Designing an antibody against a putative Lauvirus phage protein

A loop proline stands out on this target, a putative phage protein from Lauvirus lau218. Our starting antibody Fv gathers light-chain side chains around that ring, while its heavy-chain CDR-H3 lies along nearby strands bearing lysine and arginine. All structures and binding effects here are computed predictions, not experimental findings.

Target: MTKTILKSNVVSFLENQKNNFTLNFFKKNGERRSIFANFNTPYLSIGSLANPHIIVNSIIDDGIRSVNVNTIDTFSIGNTAYRVI

Starting design: VH: QVQLPESGPRLVKPSETLSLTCSVSGESSSIVIENLTWIRQHPGKGLEWIGNIDLDGTTNYSPSLKTRLTISIDTSKNQFYLRLNSATAADTAVYYCARRRLITDEDTGRVKPAVVWGQGTTVTVSS VL: DIVMTQSPLSLPVTPGEPASISCRSSQSLVKSNGYNYLDWYLQKPGQSPQLLIYLVSNRASGVPDRFSGSGSGTYFTLKISRVEAEDVGVYYCMQNVETPYTFGQGTKVEIK

Predicted structure:
């Protein structure tokens, strides 16, 4: 099932998740990327005043990634997909 | 290019205050976290962590120095400071400032630490 | 305070041969998130220290792949697969799991 979520609520929603999630987002060059991730990182998650970022652990490649929340168009948790509006 | 010059008096008399300034230059749009640290190295010896400060003003001090130590930041001037009161000969050392940043590789999104140390300044505490 | 103990303290090497440095901590460097907070620094002669390895095994930017780190808990190792002349200097391990953050005594690597 697909639900919608306001962009302003994405960070707080994801931070409250205990499950792994899939993020679909855009890089600066316009390329769409998908990562499977969680918040088990060695670093605290922070955003900048202008370009909020989250720091996530990419489970597939066991890497620490920074994702600009403003570029996330969809994400999924379990069987539930979310579209960012 | 990031530069962290340390400056301040090189000779300090016992009981006086050791004061140093670290000037932080260089910018990156990929900065996620920044932490500013003072470390010292006594003559012929290893490295000793003194304390740090985050950009929100939160400080952590080495317990052995805490009662004499103040670390502060002026974000408008891009400077951070070390004050160590009641200096003794045991405070003679090379003092370094260091900046730990988390930097994002824009191509891969991978986050890595970038740690830059200043060149160091020698402070001698002597009468 | 967490005491960091390095061995050996002096390591004369012949270029082209491997080198290994150990670092032992008085307490575990693992936090509840499962990460070990152990870094390695190199201070070349006349220079400031530079980050070499972070979180046990990750090479900092620009660090050659002949450097590798391993270990967990209280025992960690830095290895140089083939020592080069520019690798001389003093190597330090550092814990950043709890304040005060502490360094090992240093291992001086030099050409014999």
């Amino acid at each position: 099932m697909t639900k919608t979520i306001l962009k302003s609520n994405v960070v707080s929603f994801l931070e409250n998740q205990k499950n792994n999630f899939t993020l679909n987002f855009f890089k600066k060059n316009g390329e769409r990327r998908s990562i499977f991730a969680n918040f088990n990182t060695p670093y605290l998650s922070i955003g900048s005043l202008a370009n909020p970022h989250i720091i996530v652990n990419s489970i597939i490649d066991d890497g620490i990634r920074s994702v600009n929340v403003n570029t996330i168009d969809t994400f999924s948790i379990g069987n539930t997909a979310y579209r960012v509006i | 290019q990031v530069q962290l010059p340390e400056s301040g008096p090189r000779l300090v008399k016992p009981s006086e205050t050791l004061s140093l300034t670290c000037s932080v230059s260089g910018e990156s749009s990929s900065i996620v976290i920044e932490n500013l640290t003072w470390i010292r190295q006594h003559p012929g010896k290893g490295l000793e962590w003194i304390g740090n400060i985050d950009l929100d003003g939160t400080t952590n001090y080495s317990p052995s120095l805490k009662t004499r130590l103040t670390i502060s930041i002026d974000t408008s001037k891009n400077q951070f400071y070390l004050r160590l009161n009641s200096a003794t000969a045991a405070d003679t050392a090379v003092y370094y400032c260091a900046r730990r940043r988390l930097i994002t590789d824009e191509d891969t999104g991978r986050v890595k630490p970038a740690v830059v140390w200043g060149q160091g300044t020698t402070v001698t505490v002597s009468s | 305070d967490i005491v960091m103990t390095q061995s050996p303290l002096s390591l004369p090497v012949t270029p082209g041969e491997p080198a290994s440095i150990s670092c032992r901590s008085s307490q575990s460097l693992v936090k509840s998130n499962g990460y070990n907070y152990l870094d390695w620094y190199l201070q070349k002669p006349g220079q400031s220290p530079q980050l070499l390895i972070y979180l046990v095994s990750n090479r900092a930017s620009g660090v050659p792949d002949r450097f590798s780190g391993s270990g967990s808990g209280t025992y960690f190792t830095l290895k140089i697969s083939r020592v080069e002349a520019e690798d001389v200097g003093v190597y330090y391990c550092m814990q950043n799991v709890e304040t005060p953050y502490t360094f090992g005594q240093g291992t001086k690597v030099e050409i014999k």

Binder residues are marked HC (heavy chain) or LC (light chain), and unmarked residues belong to the target. Numbering is sequential along each chain, with no antibody scheme applied. Each candidate is compared with the parent, the best design so far.

1. Do HC Val32 to Thr, HC Leu102 to Val and HC Arg110 to Tyr make a weaker or stronger partner? Apparently neither, by prediction. In CDR-H1, HC Thr32 loses the contact with Ile55. In CDR-H3, HC Val102 still meets Tyr43, and HC Tyr110 replaces a positive charge beside Arg65 with a ring against Asp61, Gly63 and Arg65. Gains and losses may cancel, and the parent stays.

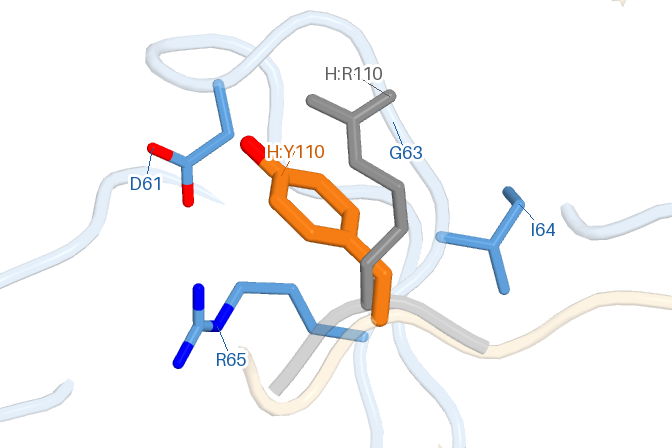
HC Arg110 to Tyr near Asp61, Gly63, Ile64 and Arg65, with the old side chain gray, the new one orange and target residues blue. In every panel, a dashed line is a polar contact in that particular model; the description keeps to bonds found in a majority of the models.

2. Is HC Val32 to Ile an upgrade for binding? No, it is predicted to be a sideways move. The larger side chain rests on Ile55 as valine does, while neighboring HC Ile33 loses Ile46. The extra carbon seems to buy nothing, so we keep the parent.

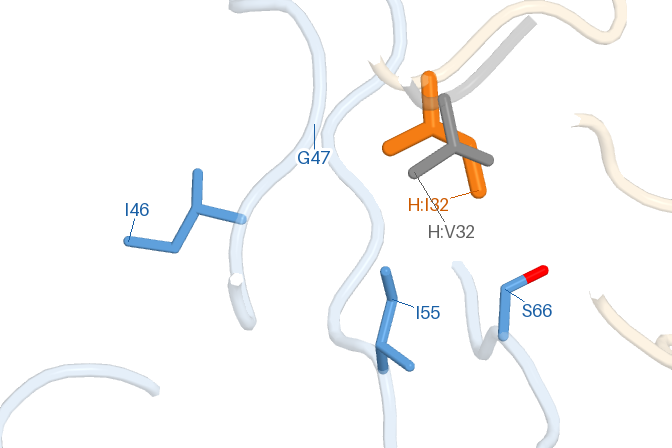
HC Val32 to Ile with Ile46, Gly47, Ile55 and Ser66.

3. What do HC Leu102 to Arg, LC Tyr35 to Met and LC Tyr54 to Phe do to affinity? They lower it sharply in the prediction. In the parent, HC Leu102 lies against Tyr43, which framework residue LC Tyr54 only grazes. LC Tyr35, in CDR-L1, covers Thr41 and Pro42 and hydrogen-bonds to the Asn40 backbone. The candidate has no reliable pose, and we cannot apportion the blame.

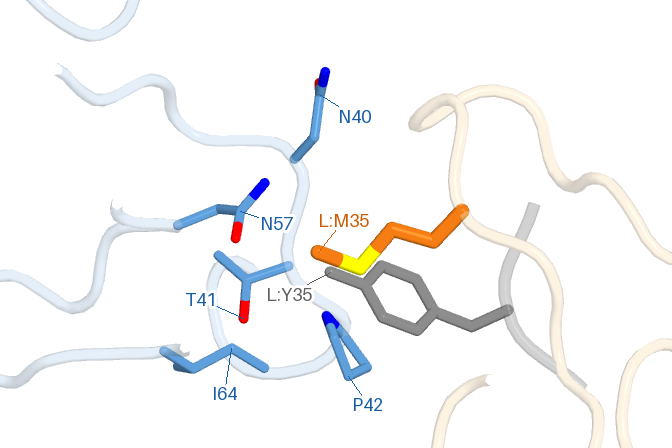
LC Tyr35 to Met with Asn40, Thr41, Pro42, Asn57 and Ile64.

4. Is LC Tyr35 to Lys likely to make the binder stickier? No, it is predicted to be far less sticky. Again no dependable pose emerges, this time from a single mutation. Aromatic rings stack well on proline, and a flexible, charged lysine probably cannot replace that flat surface.

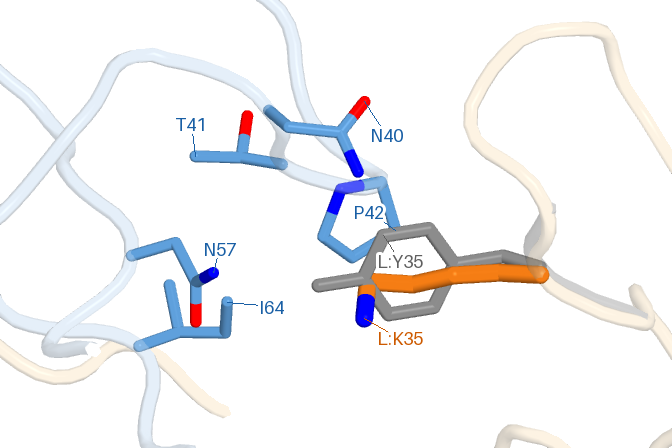
LC Tyr35 to Lys, laid onto the parent's pose, with Asn40, Thr41, Pro42, Asn57 and Ile64.

5. Can we order HC Ser29 to Ala, HC Val32 to Ile and HC Gly109 to Leu without fear of losing binding? Yes, predicted binding improves greatly. HC residue 29 makes no steady contact either way, and HC Ile32 leaves Ile55 to brush Ile46 and Gly47. HC Leu109, in CDR-H3, keeps glycine's backbone hydrogen bond with Ser66 and adds packing against Phe25, Lys27 and Arg65, whose ring and long stems suit a hydrophobic partner. Leucine is the likeliest cause, though it is not tested alone. All three mutations carry forward.

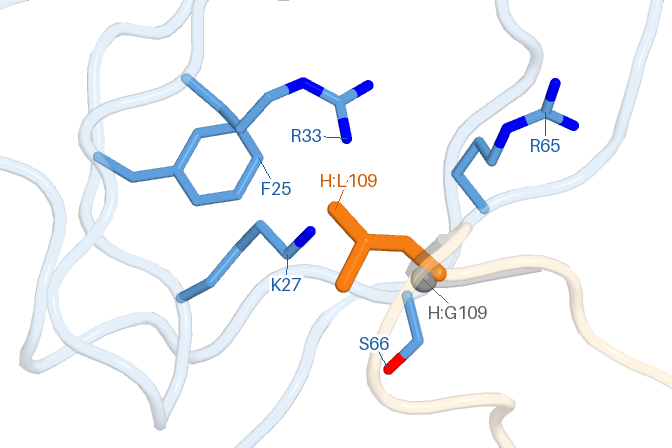
HC Gly109 to Leu with Phe25, Lys27, Arg33, Arg65 and Ser66.

6. Does HC Ile32 to Gly make a weaker or stronger partner? Neither, the prediction suggests. Isoleucine only skims Ile46 and Gly47, and glycine only skims Ser45. This side chain seems to contribute little, and the parent stands.

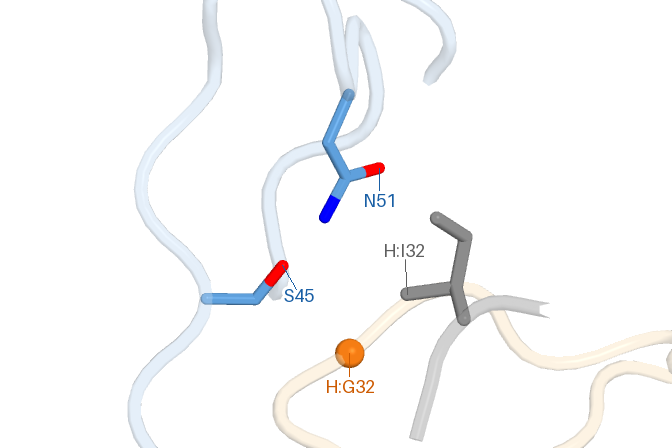
HC Ile32 to Gly, with the parent laid onto the new pose, near Ser45 and Asn51.

7. Is LC Leu55 to Trp an upgrade? No, it is a predicted downgrade. This CDR-L2 leucine sits on Pro42, and tryptophan reaches Tyr43 and Ile64 as well. The added contacts do not explain the loss, although the bulky double ring may fit awkwardly.

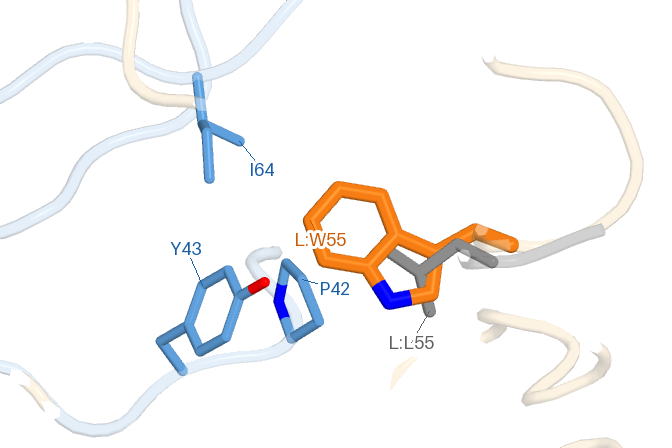
LC Leu55 to Trp with Pro42, Tyr43 and Ile64.

8. What does HC Glu106 to Asp do to affinity? It raises the predicted affinity. In the parent, this CDR-H3 glutamate hardly reaches Lys27 and Lys28. Aspartate settles against Lys28 and forms a salt bridge, although HC Val111 loses its backbone hydrogen bond with Ile64. The shorter side chain plausibly fits the spacing better, and this candidate becomes the parent.

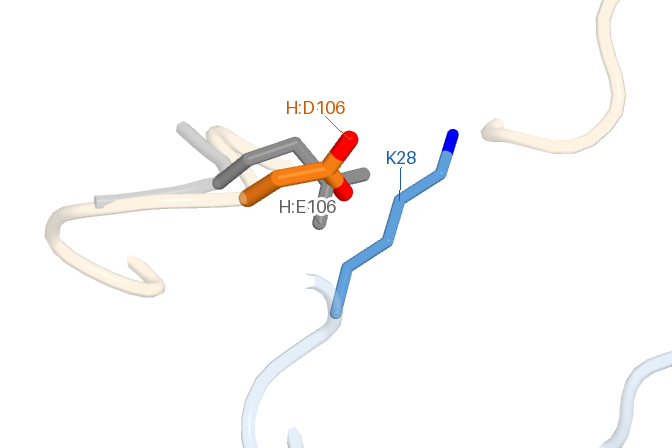
HC Glu106 to Asp beside Lys28.

9. Are HC Ile33 to Trp, HC Leu102 to Trp and LC Tyr35 to Asp likely to make the binder stickier? No, far less sticky, by prediction. HC Ile33 has no steady contact to lose, but the other mutations disturb the packing on Tyr43, Thr41 and Pro42. No trustworthy pose results. Losing the tyrosine ring may be enough, though the tryptophans could also contribute.

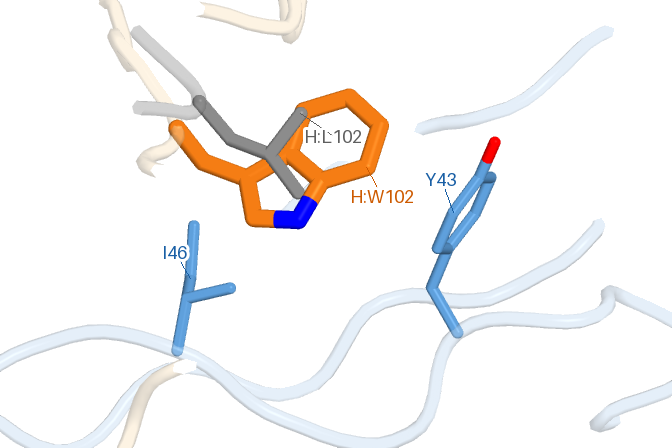
HC Leu102 to Trp with Tyr43 and Ile46.

10. Can we safely order HC Ile32 to Ser, HC Ile33 to Leu and HC Leu109 to Tyr? No, predicted binding drops steeply. HC Ser32 gives up this parent's contacts with Gly47 and His53, while HC Leu33 finds Leu44. HC Tyr109 keeps leucine's partners and adds a hydrogen bond to Arg33. However, HC Asp106 stops packing on Lys28, and HC Asp107 loses a salt bridge with Lys27. The ring may displace the loop, but no mutation is isolated.

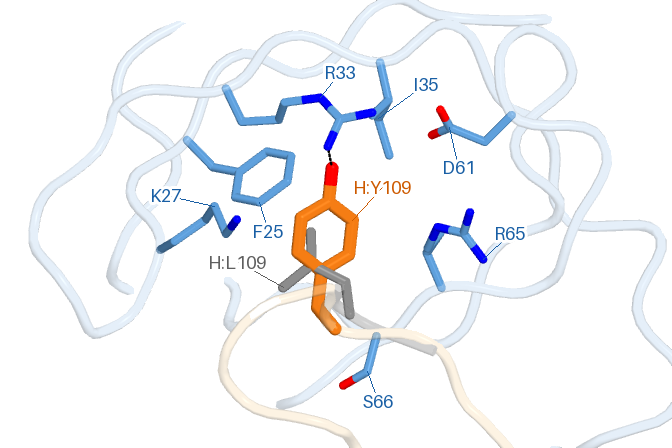
HC Leu109 to Tyr with Phe25, Lys27, Arg33, Ile35, Asp61, Arg65 and Ser66.

11. Do HC Leu102 to Lys, HC Pro113 to Val and LC Tyr35 to Pro make a weaker or stronger partner? Much weaker, the prediction suggests. In the parent, HC Leu102 rests on Tyr43, HC Pro113 brushes it, and LC Tyr35 covers Thr41 and Pro42. All the mutations thus face one target loop, and with no credible pose we cannot separate their effects.

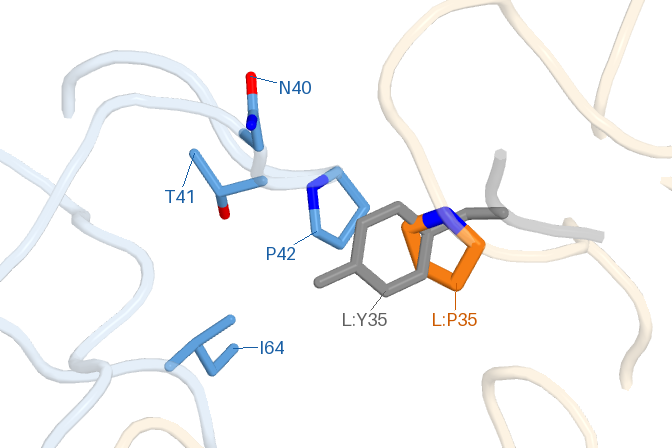
LC Tyr35 to Pro with Asn40, Thr41, Pro42 and Ile64.

12. Are HC Leu109 to Asp, LC Val30 to Leu and LC Pro100 to Thr an upgrade? No, they are a large predicted downgrade. Neither LC position steadily touches the target, before or after. HC Asp109 gains a salt bridge with Arg33, and HC Arg110 gains one with Asp61, but the Phe25 contact and the bridge from HC Asp107 to Lys27 disappear. New charge pairs may be poor payment for hydrophobic packing, though the LC mutations could act indirectly.

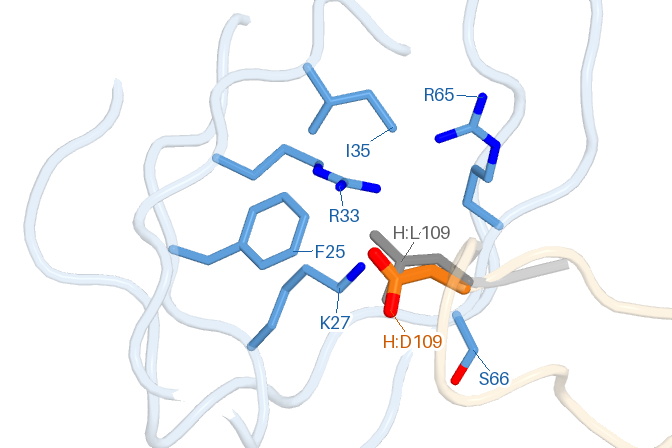
HC Leu109 to Asp with Phe25, Lys27, Arg33, Ile35, Arg65 and Ser66.

13. What does HC Leu109 to Arg do to affinity? It lowers predicted affinity sharply. Arginine hydrogen-bonds to His53 and Ser66 and still lies against Arg65, but it abandons Phe25 and Lys27, and HC Asp107 again loses its salt bridge. This lone mutation shows that the side chain matters here, probably because leucine fills a hydrophobic patch without adding positive charge to basic surroundings.

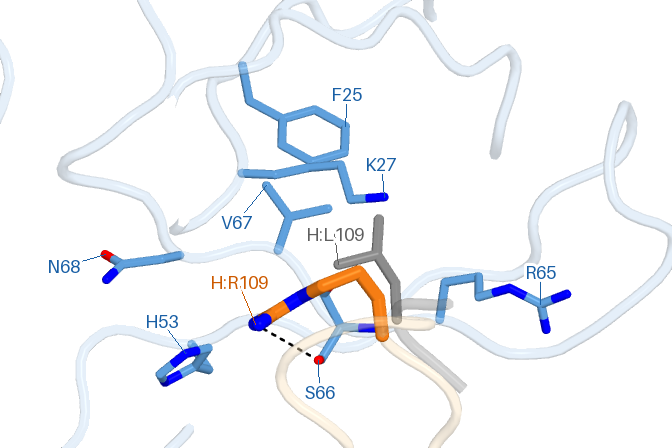
HC Leu109 to Arg with Phe25, Lys27, His53, Arg65, Ser66, Val67 and Asn68.

14. Are HC Ile33 to Leu, HC Asp106 to Glu and LC Tyr35 to Lys likely to make the binder stickier? No, we expect it to be much less sticky. HC Leu33 merely grazes Tyr43 and Ile46, HC Glu106 touches Lys28 without the salt bridge, and LC Lys35 lets go of Thr41 and Pro42. The latter two residues each fared worse in earlier single comparisons, so both probably contribute.

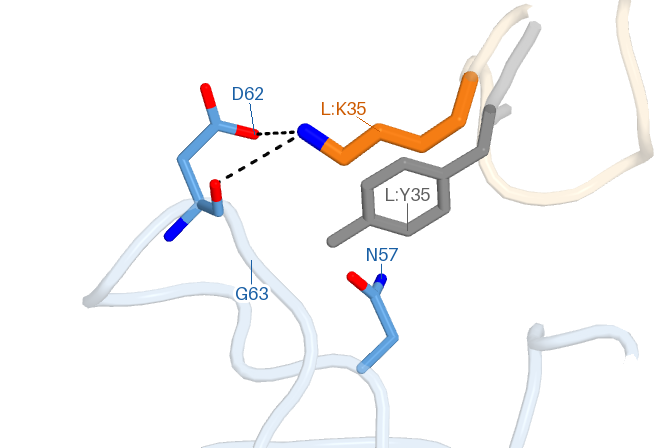
LC Tyr35 to Lys, with the parent laid onto the new pose, near Asn57, Asp62 and Gly63.

15. Can we order HC Asp106 to Asn without fear of losing binding? Yes, predicted binding holds about steady. Asparagine still nestles against Lys28, although the salt bridge is gone. Aspartate's advantage over glutamate may therefore owe more to length than to charge pairing. The parent stays.

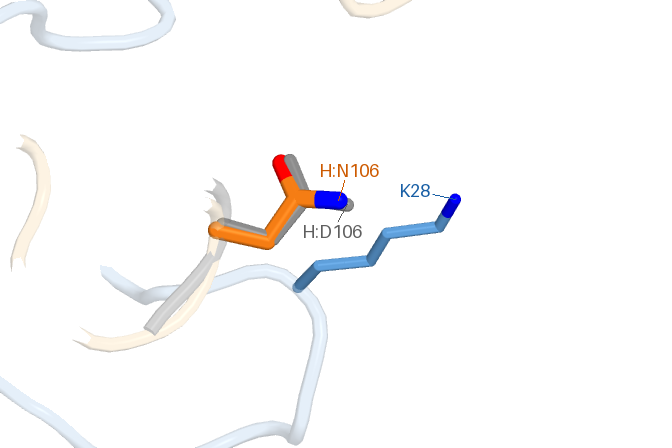
HC Asp106 to Asn beside Lys28.

16. Does LC Leu55 to Tyr make a weaker or stronger partner? Apparently neither, in the prediction. Tyrosine keeps Pro42 and adds Tyr43, while HC Val111 loses its packing on Arg65. A single ring seems tolerated where tryptophan is not, but it brings no clear gain, so the parent remains.

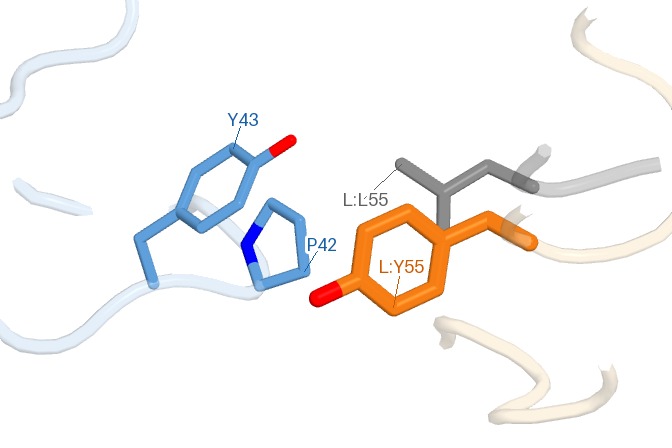
LC Leu55 to Tyr with Pro42 and Tyr43.

The best design overall is candidate 8, carrying HC Ser29 to Ala, HC Val32 to Ile, HC Glu106 to Asp and HC Gly109 to Leu. It is predicted to bind far better than the start, with moderate confidence in the modelled interface.

Final design: VH: QVQLPESGPRLVKPSETLSLTCSVSGESASIIIENLTWIRQHPGKGLEWIGNIDLDGTTNYSPSLKTRLTISIDTSKNQFYLRLNSATAADTAVYYCARRRLITDDDTLRVKPAVVWGQGTTVTVSS VL: DIVMTQSPLSLPVTPGEPASISCRSSQSLVKSNGYNYLDWYLQKPGQSPQLLIYLVSNRASGVPDRFSGSGSGTYFTLKISRVEAEDVGVYYCMQNVETPYTFGQGTKVEIK

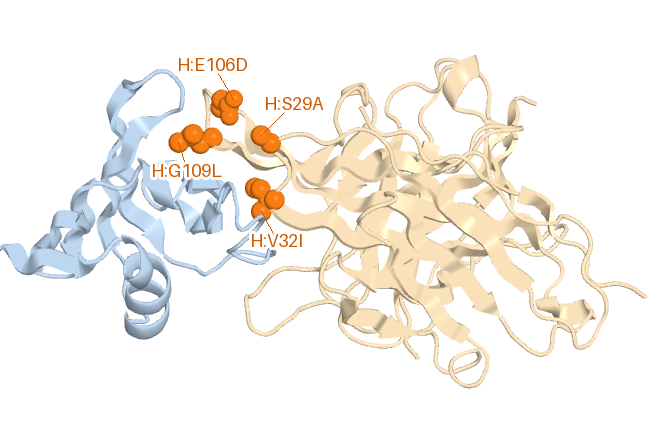
The whole final complex, with the target pale blue, the binder pale orange and side chains that differ from the start as orange spheres.

So what does this target want? Along the strands, the predictions favor leucine at HC 109, packed against Phe25, Lys27 and Arg65 with its backbone bonded to Ser66. They favor a short Asp or Asn at HC 106 beside Lys28, and the best design also pairs HC Asp107 with Lys27. At the proline loop, they favor tyrosine at LC 35 and leucine or tyrosine at LC 55. LC Asn33 and LC Tyr37, never varied, bond to that loop, and a modest hydrophobic residue at HC 102 meets Tyr43. HC 32 appears forgiving.

The predictions argue against replacing LC Tyr35, and against tryptophan at LC 55, glutamate at HC 106 and arginine at HC 109. Aspartate and tyrosine at HC 109 are also suspect, though tried only in combination. Above all, avoid trading snug packing for extra hydrogen bonds or salt bridges.